The target is a response regulator transcription factor from a Chloroflexota bacterium, and the sequence here may be a single domain of it. Proteins of this family typically switch state when a conserved aspartate is phosphorylated. The binder is a nanobody, a single-domain antibody. Every structure below is a computed model, and every effect on binding is a call based on how a structure prediction model scores the interface; nothing here is measured.

Target sequence: MGRVKDHHAAVRSRAGPVRVLIVEDVADLRDFYAILLREEGYECACATDGSDALRWLSWDPDVILLDLMMPVMDGYEFYARFRDLPGEHPPVIVVSAVAPRRTELPGVHATLPKPFEFTQLLHRVAAATHAAAAS

Starting nanobody: QVQLVESGGGLVQPGGSLRLSCAASGITGRVLITGWYRQAPGKQRELVARSTSDGSTKYADSVKGRFTISRDNDKSTVYLQMNSLKPEDTAVYYCNIEWLRSGSSILYTSWGQGTQVTVSS

Folding the sequences together gives this model.
């Protein structure tokens, strides 16, 4: 009874913890997210603006947590460029104080309006990475 | 209980100036982000200016060079200096803060009630 019954398959998911790219320009807020997500077993990398986030895509994140309002390159500009990249696109969860302009975020996995409890963020990250693993 | 009260709005001619103020009270933690948003009738609320605790700022393209966000640390007051005002700046302006209470797993956002700015000849 040890045989694997999984008929999906040819490409295995990367071993190890789920990788969350946190895109946030405010250091205290990056630390808030990273500490709490790492306590839940996620591996985290932090990008300080949209340009930095584009560079971090080579780290192969499983999910991106995106703030929209950043200096240098904001989250809307990052997302537009991200969508235009070839290959697979990890799911993006947007955090926002106001409803984002939907015409600028087509296909985003979820939006999490502020204020929110961290358990709401965890549920969104888990759902996004489950959906990504299934695809 | 956190309260944000905006003042300084009003009617002004094109090319004029206004200074909006936002008085904050009841904050029981660390303020990470302060900002001004605006909403014209029939439109979504949009960012005008924001400032972070480390001094970085962001402005909407439509207001760059004309508006300045600033802060009076002694008075817990956030300002928006609005110069060279245009009719398209007409809106209700809202103050916003994002903050963390010590020991909390909640990222808070607080909003003021808004102040009307009308730019009309």
């Amino acid at each position: 009874m040890g045989r694997v019954k999984d008929h999906h398959a040819a490409v295995r998911s990367r071993a190890g913890p789920v990788r969350v790219l946190i895109v946030e320009d405010v250091a205290d807020l990056r630390d808030f997210y990273a500490i709490l997500l790492r306590e839940e077993g996620y591996e985290c990398a932090c990008a300080t603006d949209g340009s930095d986030a584009l560079r971090w895509l080579s780290w192969d994140p499983d999910v991106i947590l995106l703030d929209l309002m950043m200096p240098v390159m904001d989250g809307y500009e990052f997302y537009a460029r991200f969508r235009d990249l070839p290959g697979e696109h990890p799911p993006v969860i947007v955090v926002s104080a106001v409803a984002p302009r939907r015409t600028e975020l087509p296909g985003v996995h979820a939006t999490l309006p502020k204020p929110f409890e961290f358990t709401q963020l965890l549920h969104r990250v888990a759902a996004a990475t489950h959906a990504a693993a299934a695809s | 209980q956190v309260q944000l009260v905006e003042s300084g709005g009003g009617l002004v001619q094109p090319g004029g100036s206004l200074r909006l103020s936002c008085a904050a009270s009841g904050i029981t933690g660390r303020v990470l982000i302060t900002g001004w948003y605006r909403q014209a009738p029939g439109k979504q609320r949009e960012l005008v200016a924001r400032s972070t605790s480390d001094g970085s700022t962001k402005y909407a393209d439509s207001v760059k060079g004309r508006f300045t966000i600033s802060r009076d640390n002694d008075k817990s007051t956030v300002y928006l200096q609005m110069n060279s005002l245009k009719p398209e700046d007409t809106a209700v302006y809202y103050c916003n803060i994002e903050w963390l209470r010590s020991g909390s797993s909640i990222l808070y956002t607080s909003w003021g009630q808004g102040t009307q700015v009308t730019v009309s000849s």

Residues are numbered sequentially along each chain as shown, not by an antibody numbering scheme.

The site on the target combines helix and loop surface. The helices offer Asp28, Leu29, Phe32, Tyr33, Leu36 and Phe118; the loops offer Asp25, Val26, Met69, Met70, Pro71, Ala97, Val98, Ala99 and Lys114 to Glu117. It is a largely greasy surface with acids at one side and a lysine, Lys114, at another.

In the starting model, the binder's Arg30 and Arg50 form salt bridges with target acids, Asp28 for the first and Asp25 and Asp67 for the second. Glu98 pairs with target Lys114. Binder Leu32, Leu100 and Leu107 cover the greasy helix surface, while framework residues Tyr37, Arg45, Leu47 and Trp111 rest against Met69, Ala97 and Val98. This design is the first baseline.

The first variant changes Leu107 to Phe. Leu107 sits in CDR3, where its side chain touches the target's Leu29, Lys114 and Phe116 and its backbone hydrogen-bonds to the backbone of Phe116. The variant is much less likely to bind, by the model, and the baseline stays. No dependable placement of Phe107 emerges, so there are no new contacts to read; the larger aromatic ring may simply be too bulky here.

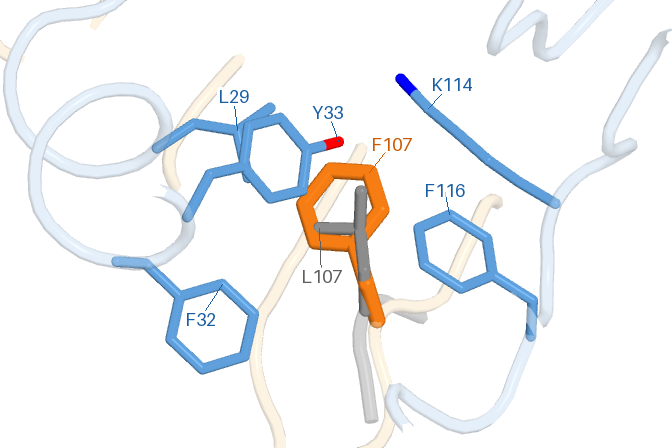
Leu107 to Phe, with the old side chain in gray, the new one in orange and target residues Leu29, Phe32, Tyr33, Lys114 and Phe116 in blue. These views use one predicted model apiece and draw its polar contacts as dashes; the text goes by what most predictions agree on, which may be fewer bonds.

The next variant makes two CDR3 changes, Ser105 to Asn and Leu107 to Asp. Ser105 contributes a backbone hydrogen bond to target Phe118, and Leu107 has the contacts just described. Predicted binding is improved, and this becomes the baseline. Asn105 keeps the backbone bond and adds contact with target Leu36. Asp107 forms a salt bridge with Lys114 and a hydrogen bond to Tyr33, while still touching Phe116. An acid beside a lysine is a plausible gain, but the two changes come together and neither can be credited alone.

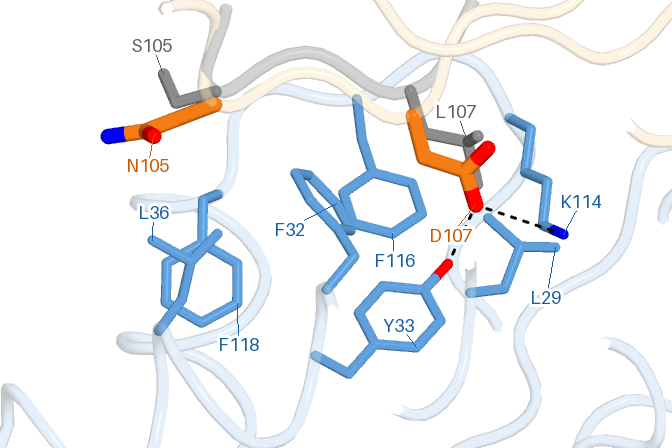
Ser105 to Asn and Leu107 to Asp, near target residues Leu29, Phe32, Tyr33, Leu36, Lys114, Phe116 and Phe118.

Both positions change again in the next variant: Asn105 to Gly and Asp107 to Leu. In the baseline, Asn105 touches target Leu36 and Asp107 holds Lys114 and Tyr33. By the model, the variant is much less likely to bind, so the baseline is kept. Gly105 only grazes Phe32 and Phe118, and Leu107 returns to its greasy contacts with Leu29, Lys114 and Phe116. The loss of the acid's charge and of the asparagine side chain probably both matter, though their shares can't be separated.

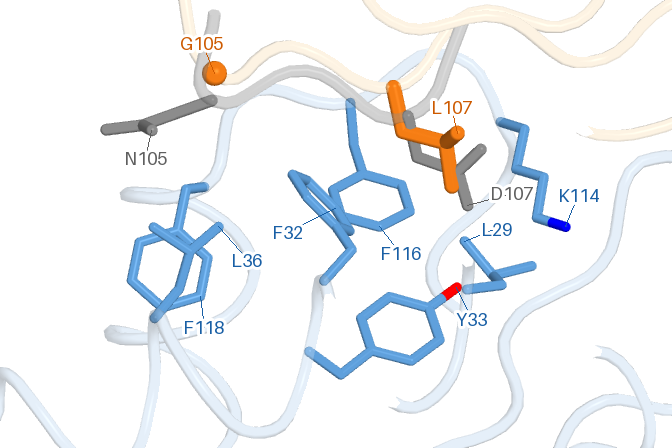
Asn105 to Gly and Asp107 to Leu, near target residues Leu29, Phe32, Tyr33, Leu36, Lys114, Phe116 and Phe118.

Glu98 to Val and Tyr108 to Asn come next, again in CDR3. Glu98 forms a salt bridge with target Lys114, while Tyr108 makes only slight contact with Pro115. Predicted binding is much reduced, and the baseline is unchanged. The model gives neither new residue a trustworthy position. Valine carries no charge to answer the lysine, which is a likely part of the problem, but the paired change leaves that unproven.

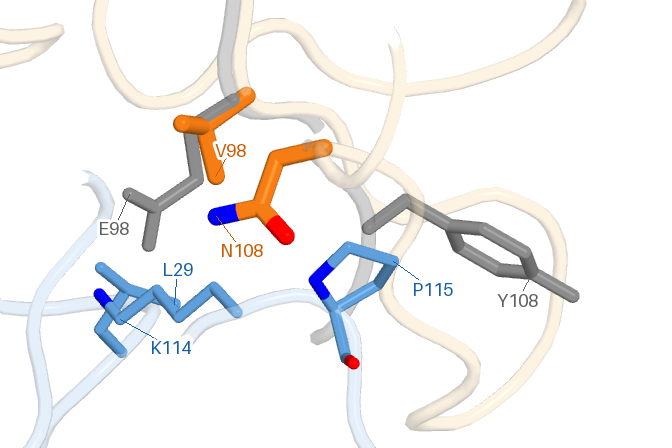
Glu98 to Val and Tyr108 to Asn, with the variant laid onto the baseline's pose, near target residues Leu29, Lys114 and Pro115.

In CDR2, a variant changes Lys58 to Leu. In the baseline, Lys58 forms a salt bridge with the target's Asp74. The variant is more likely to bind, by the model, and becomes the baseline. Leu58 gives up that salt bridge and lies against Met70 and Pro71 instead, even as Arg50 loses its contact with Met69 and Thr52 its contact with Val26. A greasy side chain probably suits this greasy patch better than a charged one.

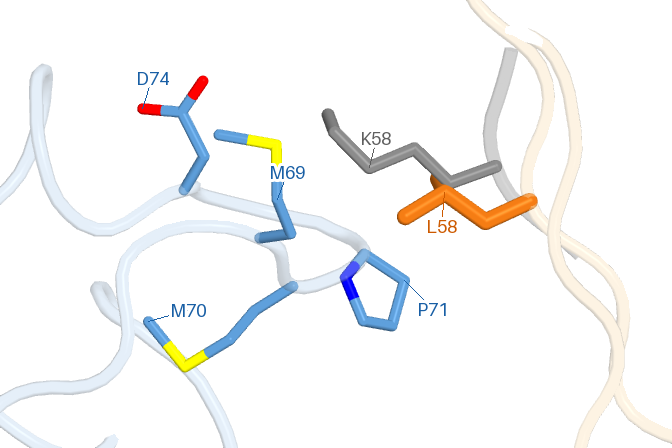
Lys58 to Leu, near target residues Met69, Met70, Pro71 and Asp74.

Leu100 to Phe is the next change, in the part of CDR3 that covers target Leu29 and Phe32. Predicted binding is reduced, and the baseline carries on. Phe100 touches the same two residues, but the binder's Arg45 loses its contact with Val98. The listed contacts explain little of this; the larger ring may fit less easily.

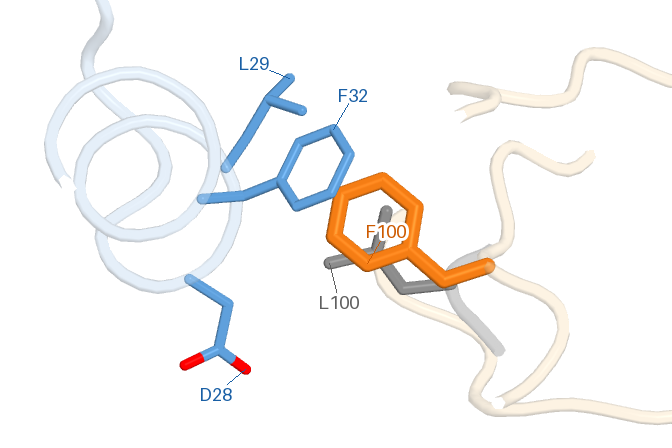
Leu100 to Phe, near target residues Asp28, Leu29 and Phe32.

The following variant changes Arg50 to Gly in CDR2. Arg50 forms a salt bridge with target Asp25, and its side chain hydrogen-bonds to the backbone of Met69. This variant is much less likely to bind, by the model, and does not replace the baseline. Its interface is not modelled with any certainty. Glycine has no side chain, so it can supply neither the charge nor the hydrogen bond.

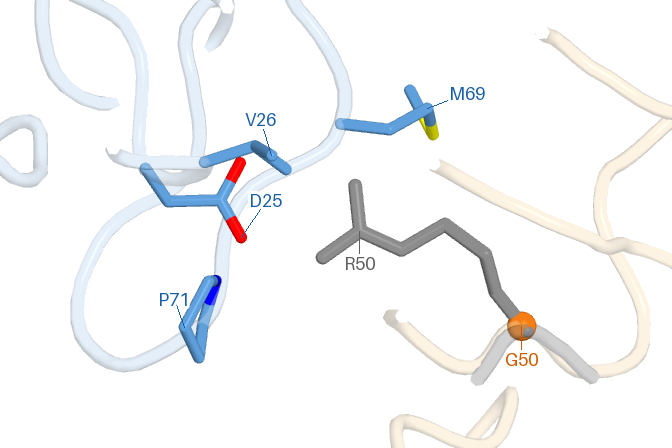
Arg50 to Gly, with the variant laid onto the baseline's pose, near target residues Asp25, Val26, Met69 and Pro71.

The same position then takes a different side chain, Arg50 to His, which again puts the links to Asp25 and Met69 at stake. Predicted binding is much reduced, and the baseline remains. His50 has no reliable modelled contacts. Histidine is shorter than arginine and mostly uncharged at neutral pH, so it is probably a poor stand-in beside an acid.

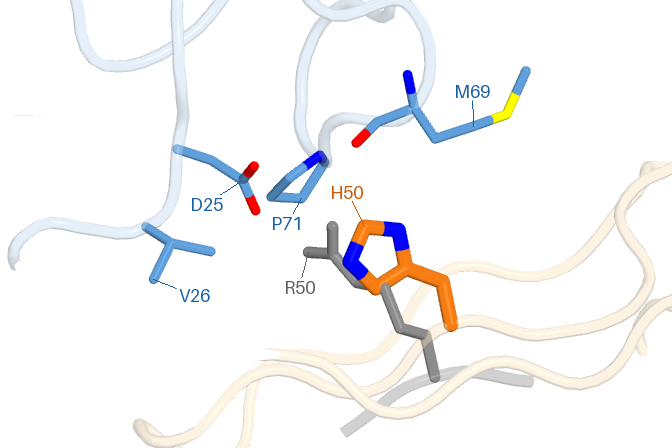
Arg50 to His, near target residues Asp25, Val26, Met69 and Pro71.

Attention moves to CDR1 with Leu32 to Tyr. Leu32 touches target Asp28 and Leu29. The variant is less likely to bind, by the model, and is not carried forward. Tyr32 reaches Val26 and Leu29 and gains a hydrogen bond to Lys114, while binder Glu98 loses some of its contact with that same lysine. The new bond evidently doesn't pay for the change in the model; a bulkier, more polar side chain may disturb a snug greasy fit.

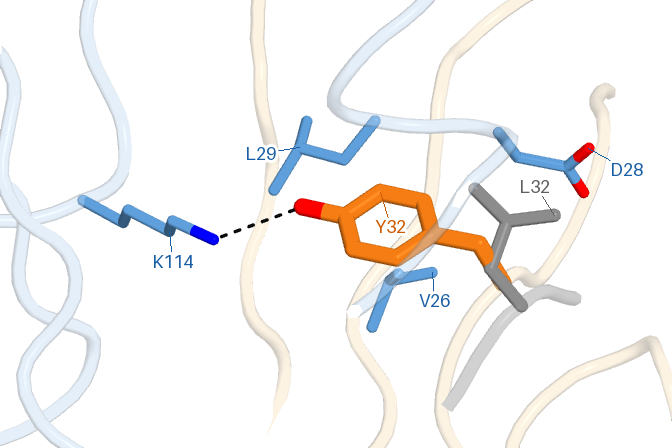
Leu32 to Tyr, near target residues Val26, Asp28, Leu29 and Lys114.

Next, Asn105 changes to Arg. Asn105 lies against target Leu36 and makes a backbone hydrogen bond to Phe118. Predicted binding is reduced, leaving the baseline in place. Arg105 wins a salt bridge with Glu117 but loses both earlier contacts, and neighbouring Asp107 loses its hydrogen bond to Tyr33. The long charged side chain probably disturbs more of the loop's contacts than its new pairing repays.

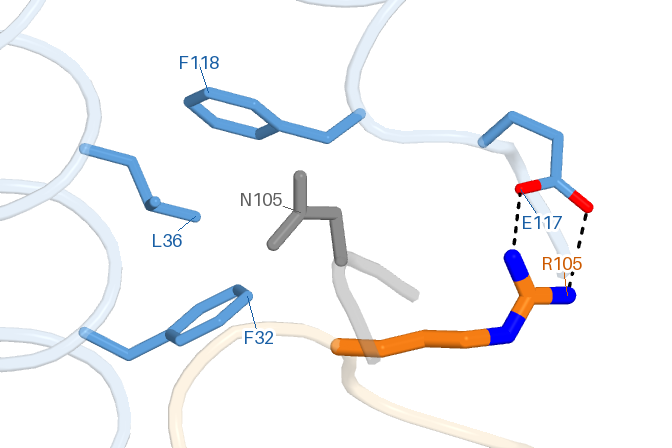
Asn105 to Arg, near target residues Phe32, Leu36, Glu117 and Phe118.

Two changes follow together: Arg50 to Asn and Asp107 to Gln. Arg50 holds target Asp25 and Met69; Asp107 holds Lys114 and Tyr33. The variant is much less likely to bind, by the model, and the baseline stands. Neither new residue is placed with confidence. Both replacements are neutral, so each removes a charge that faces an opposite one. The loss of Arg50 might be enough by itself, given the Gly and His variants, so this says little about Gln107.

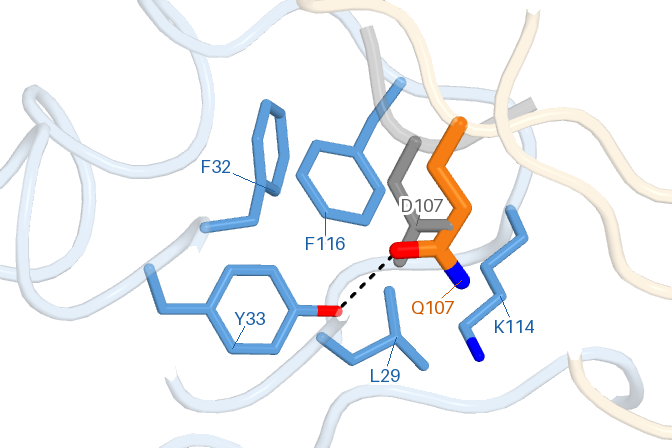
Asp107 to Gln, near target residues Leu29, Phe32, Tyr33, Lys114 and Phe116.

Another pair is Arg50 to Leu with Leu100 to Phe. The first removes the partner of target Asp25, and the second alters the contact with Leu29 and Phe32. Predicted binding is much reduced, and the baseline is retained. Again the model offers no firm interface. Leucine is greasy and cannot pair with an acid, which is the likelier cause, since Phe100 alone costs less.

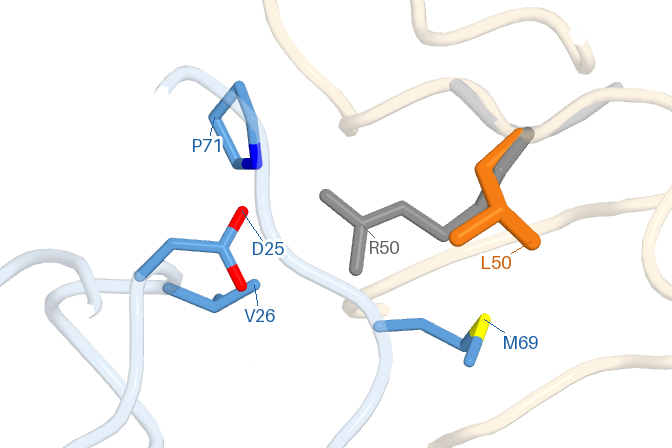
Arg50 to Leu, with the variant laid onto the baseline's pose, near target residues Asp25, Val26, Met69 and Pro71.

Leu32 to Phe and Leu58 to Val are then tried together. Leu32 touches target Asp28 and Leu29, and Leu58 touches Met70 and Pro71. By the model, this variant is much less likely to bind, and the baseline holds. Phe32 contacts Asp28 and the target's own Phe32 but no longer Leu29, while Val58 just brushes Pro71. Valine's smaller side chain probably covers less of the patch, but the damage can't be divided between the two changes.

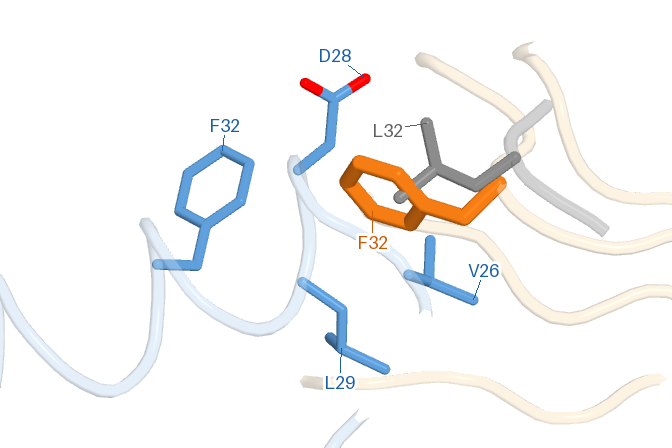
Leu32 to Phe, near target residues Val26, Asp28, Leu29 and Phe32.

The next variant joins Arg50 to Gly with Ser104 to Ile. Arg50 has its usual links to target Asp25 and Met69, and Ser104 makes only faint contact with Phe32. Predicted binding is much reduced, and the baseline does not move. No contacts can be read with confidence. Losing Arg50 is enough to account for the result, so the effect of Ile104 stays unknown.

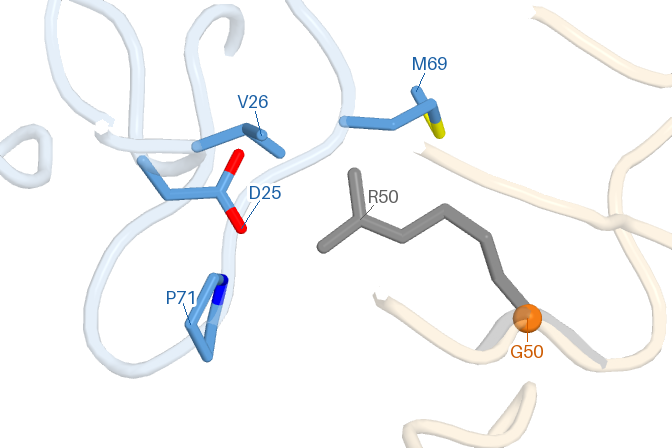
Arg50 to Gly, with the variant laid onto the baseline's pose, near target residues Asp25, Val26, Met69 and Pro71.

Late in CDR3, Thr109 changes to Ser. Thr109 touches target Lys114 and Pro115. The variant is more likely to bind, by the model, and becomes the baseline. Ser109 keeps Lys114 but drops Pro115, and Asp107 adds a backbone hydrogen bond to Phe116. That bond also appears in the weaker-scoring Tyr32 variant, so the contacts don't really explain the gain.

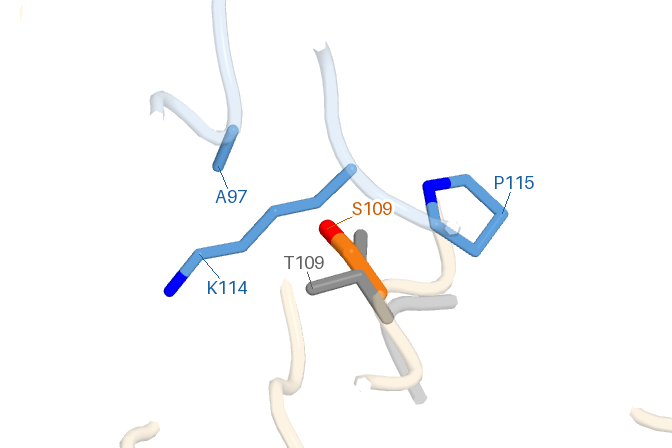
Thr109 to Ser, near target residues Ala97, Lys114 and Pro115.

Leu32 to Tyr returns, now on the new baseline, where Leu32 still touches target Asp28 and Leu29. Predicted binding is reduced, and the baseline stays. Tyr32 contacts Val26 and Leu29, this time without a hydrogen bond to Lys114, and Leu100 loses its contact with Leu29. As before, the larger polar side chain seems a poorer match than leucine.

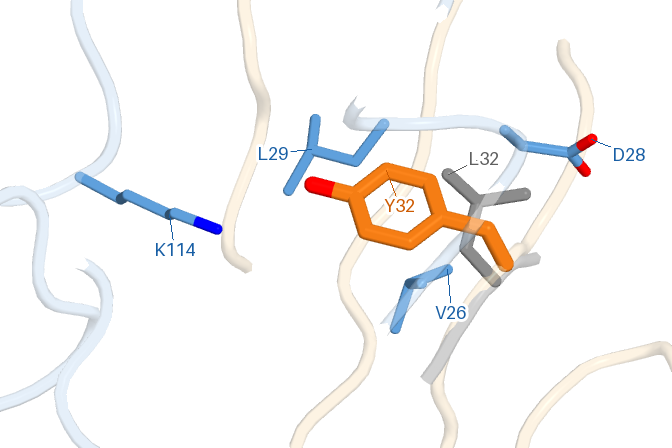
Leu32 to Tyr on the later baseline, near target residues Val26, Asp28, Leu29 and Lys114.

The best design overall is therefore the Ser109 variant, which differs from the start by Lys58 to Leu, Ser105 to Asn, Leu107 to Asp and Thr109 to Ser. It is much more likely to bind than the starting design, by the model, and its interface is modelled with confidence.

Final design: QVQLVESGGGLVQPGGSLRLSCAASGITGRVLITGWYRQAPGKQRELVARSTSDGSTLYADSVKGRFTISRDNDKSTVYLQMNSLKPEDTAVYYCNIEWLRSGSNIDYSSWGQGTQVTVSS

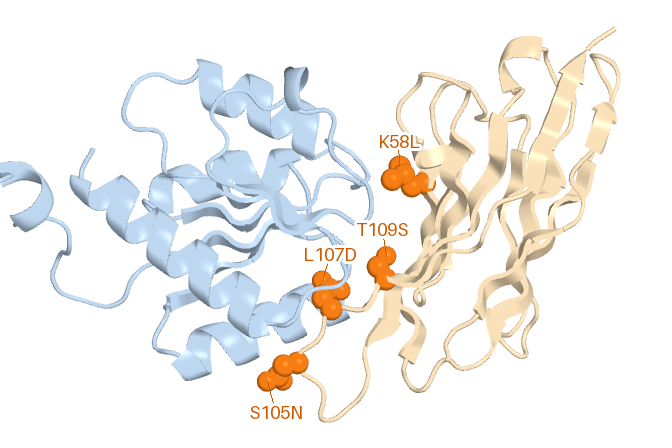
The whole final complex, with the target in pale blue, the binder in pale orange and the side chains that differ from the start as orange spheres.

What the predictions favor at this site is a greasy core flanked by well-matched charges. The firmest lesson is Arg50: Gly and His each fail badly alone, and Asn and Leu fail in pairs, so the position seems to need a long, positively charged side chain facing target Asp25. Opposite Lys114, the predictions favor acids at binder positions 98 and 107, though with less certainty, because Glu98 is tested only in a pair and Asp107 arrives together with Asn105. Phe at 107 is best avoided.

Over the target's Leu29 and Phe32, leucine is favored at positions 32 and 100. Tyr32 and Phe100 each lower the prediction alone, so added aromatic bulk is a poor bet there. Position 58 favors leucine against Met70 and Pro71 over a lysine reaching for Asp74. At 105, the medium-sized, neutral Asn does better than Arg, despite the latter's new salt bridge. Ser is preferred to Thr at 109, for reasons the contacts leave open. Binder residues Arg30, Tyr37, Leu47 and Trp111 keep their contacts throughout the successful designs but are never varied, so their importance is untested even by the model. The broader caution is that a new hydrogen bond or salt bridge is not a gain in itself if it costs the contacts around it.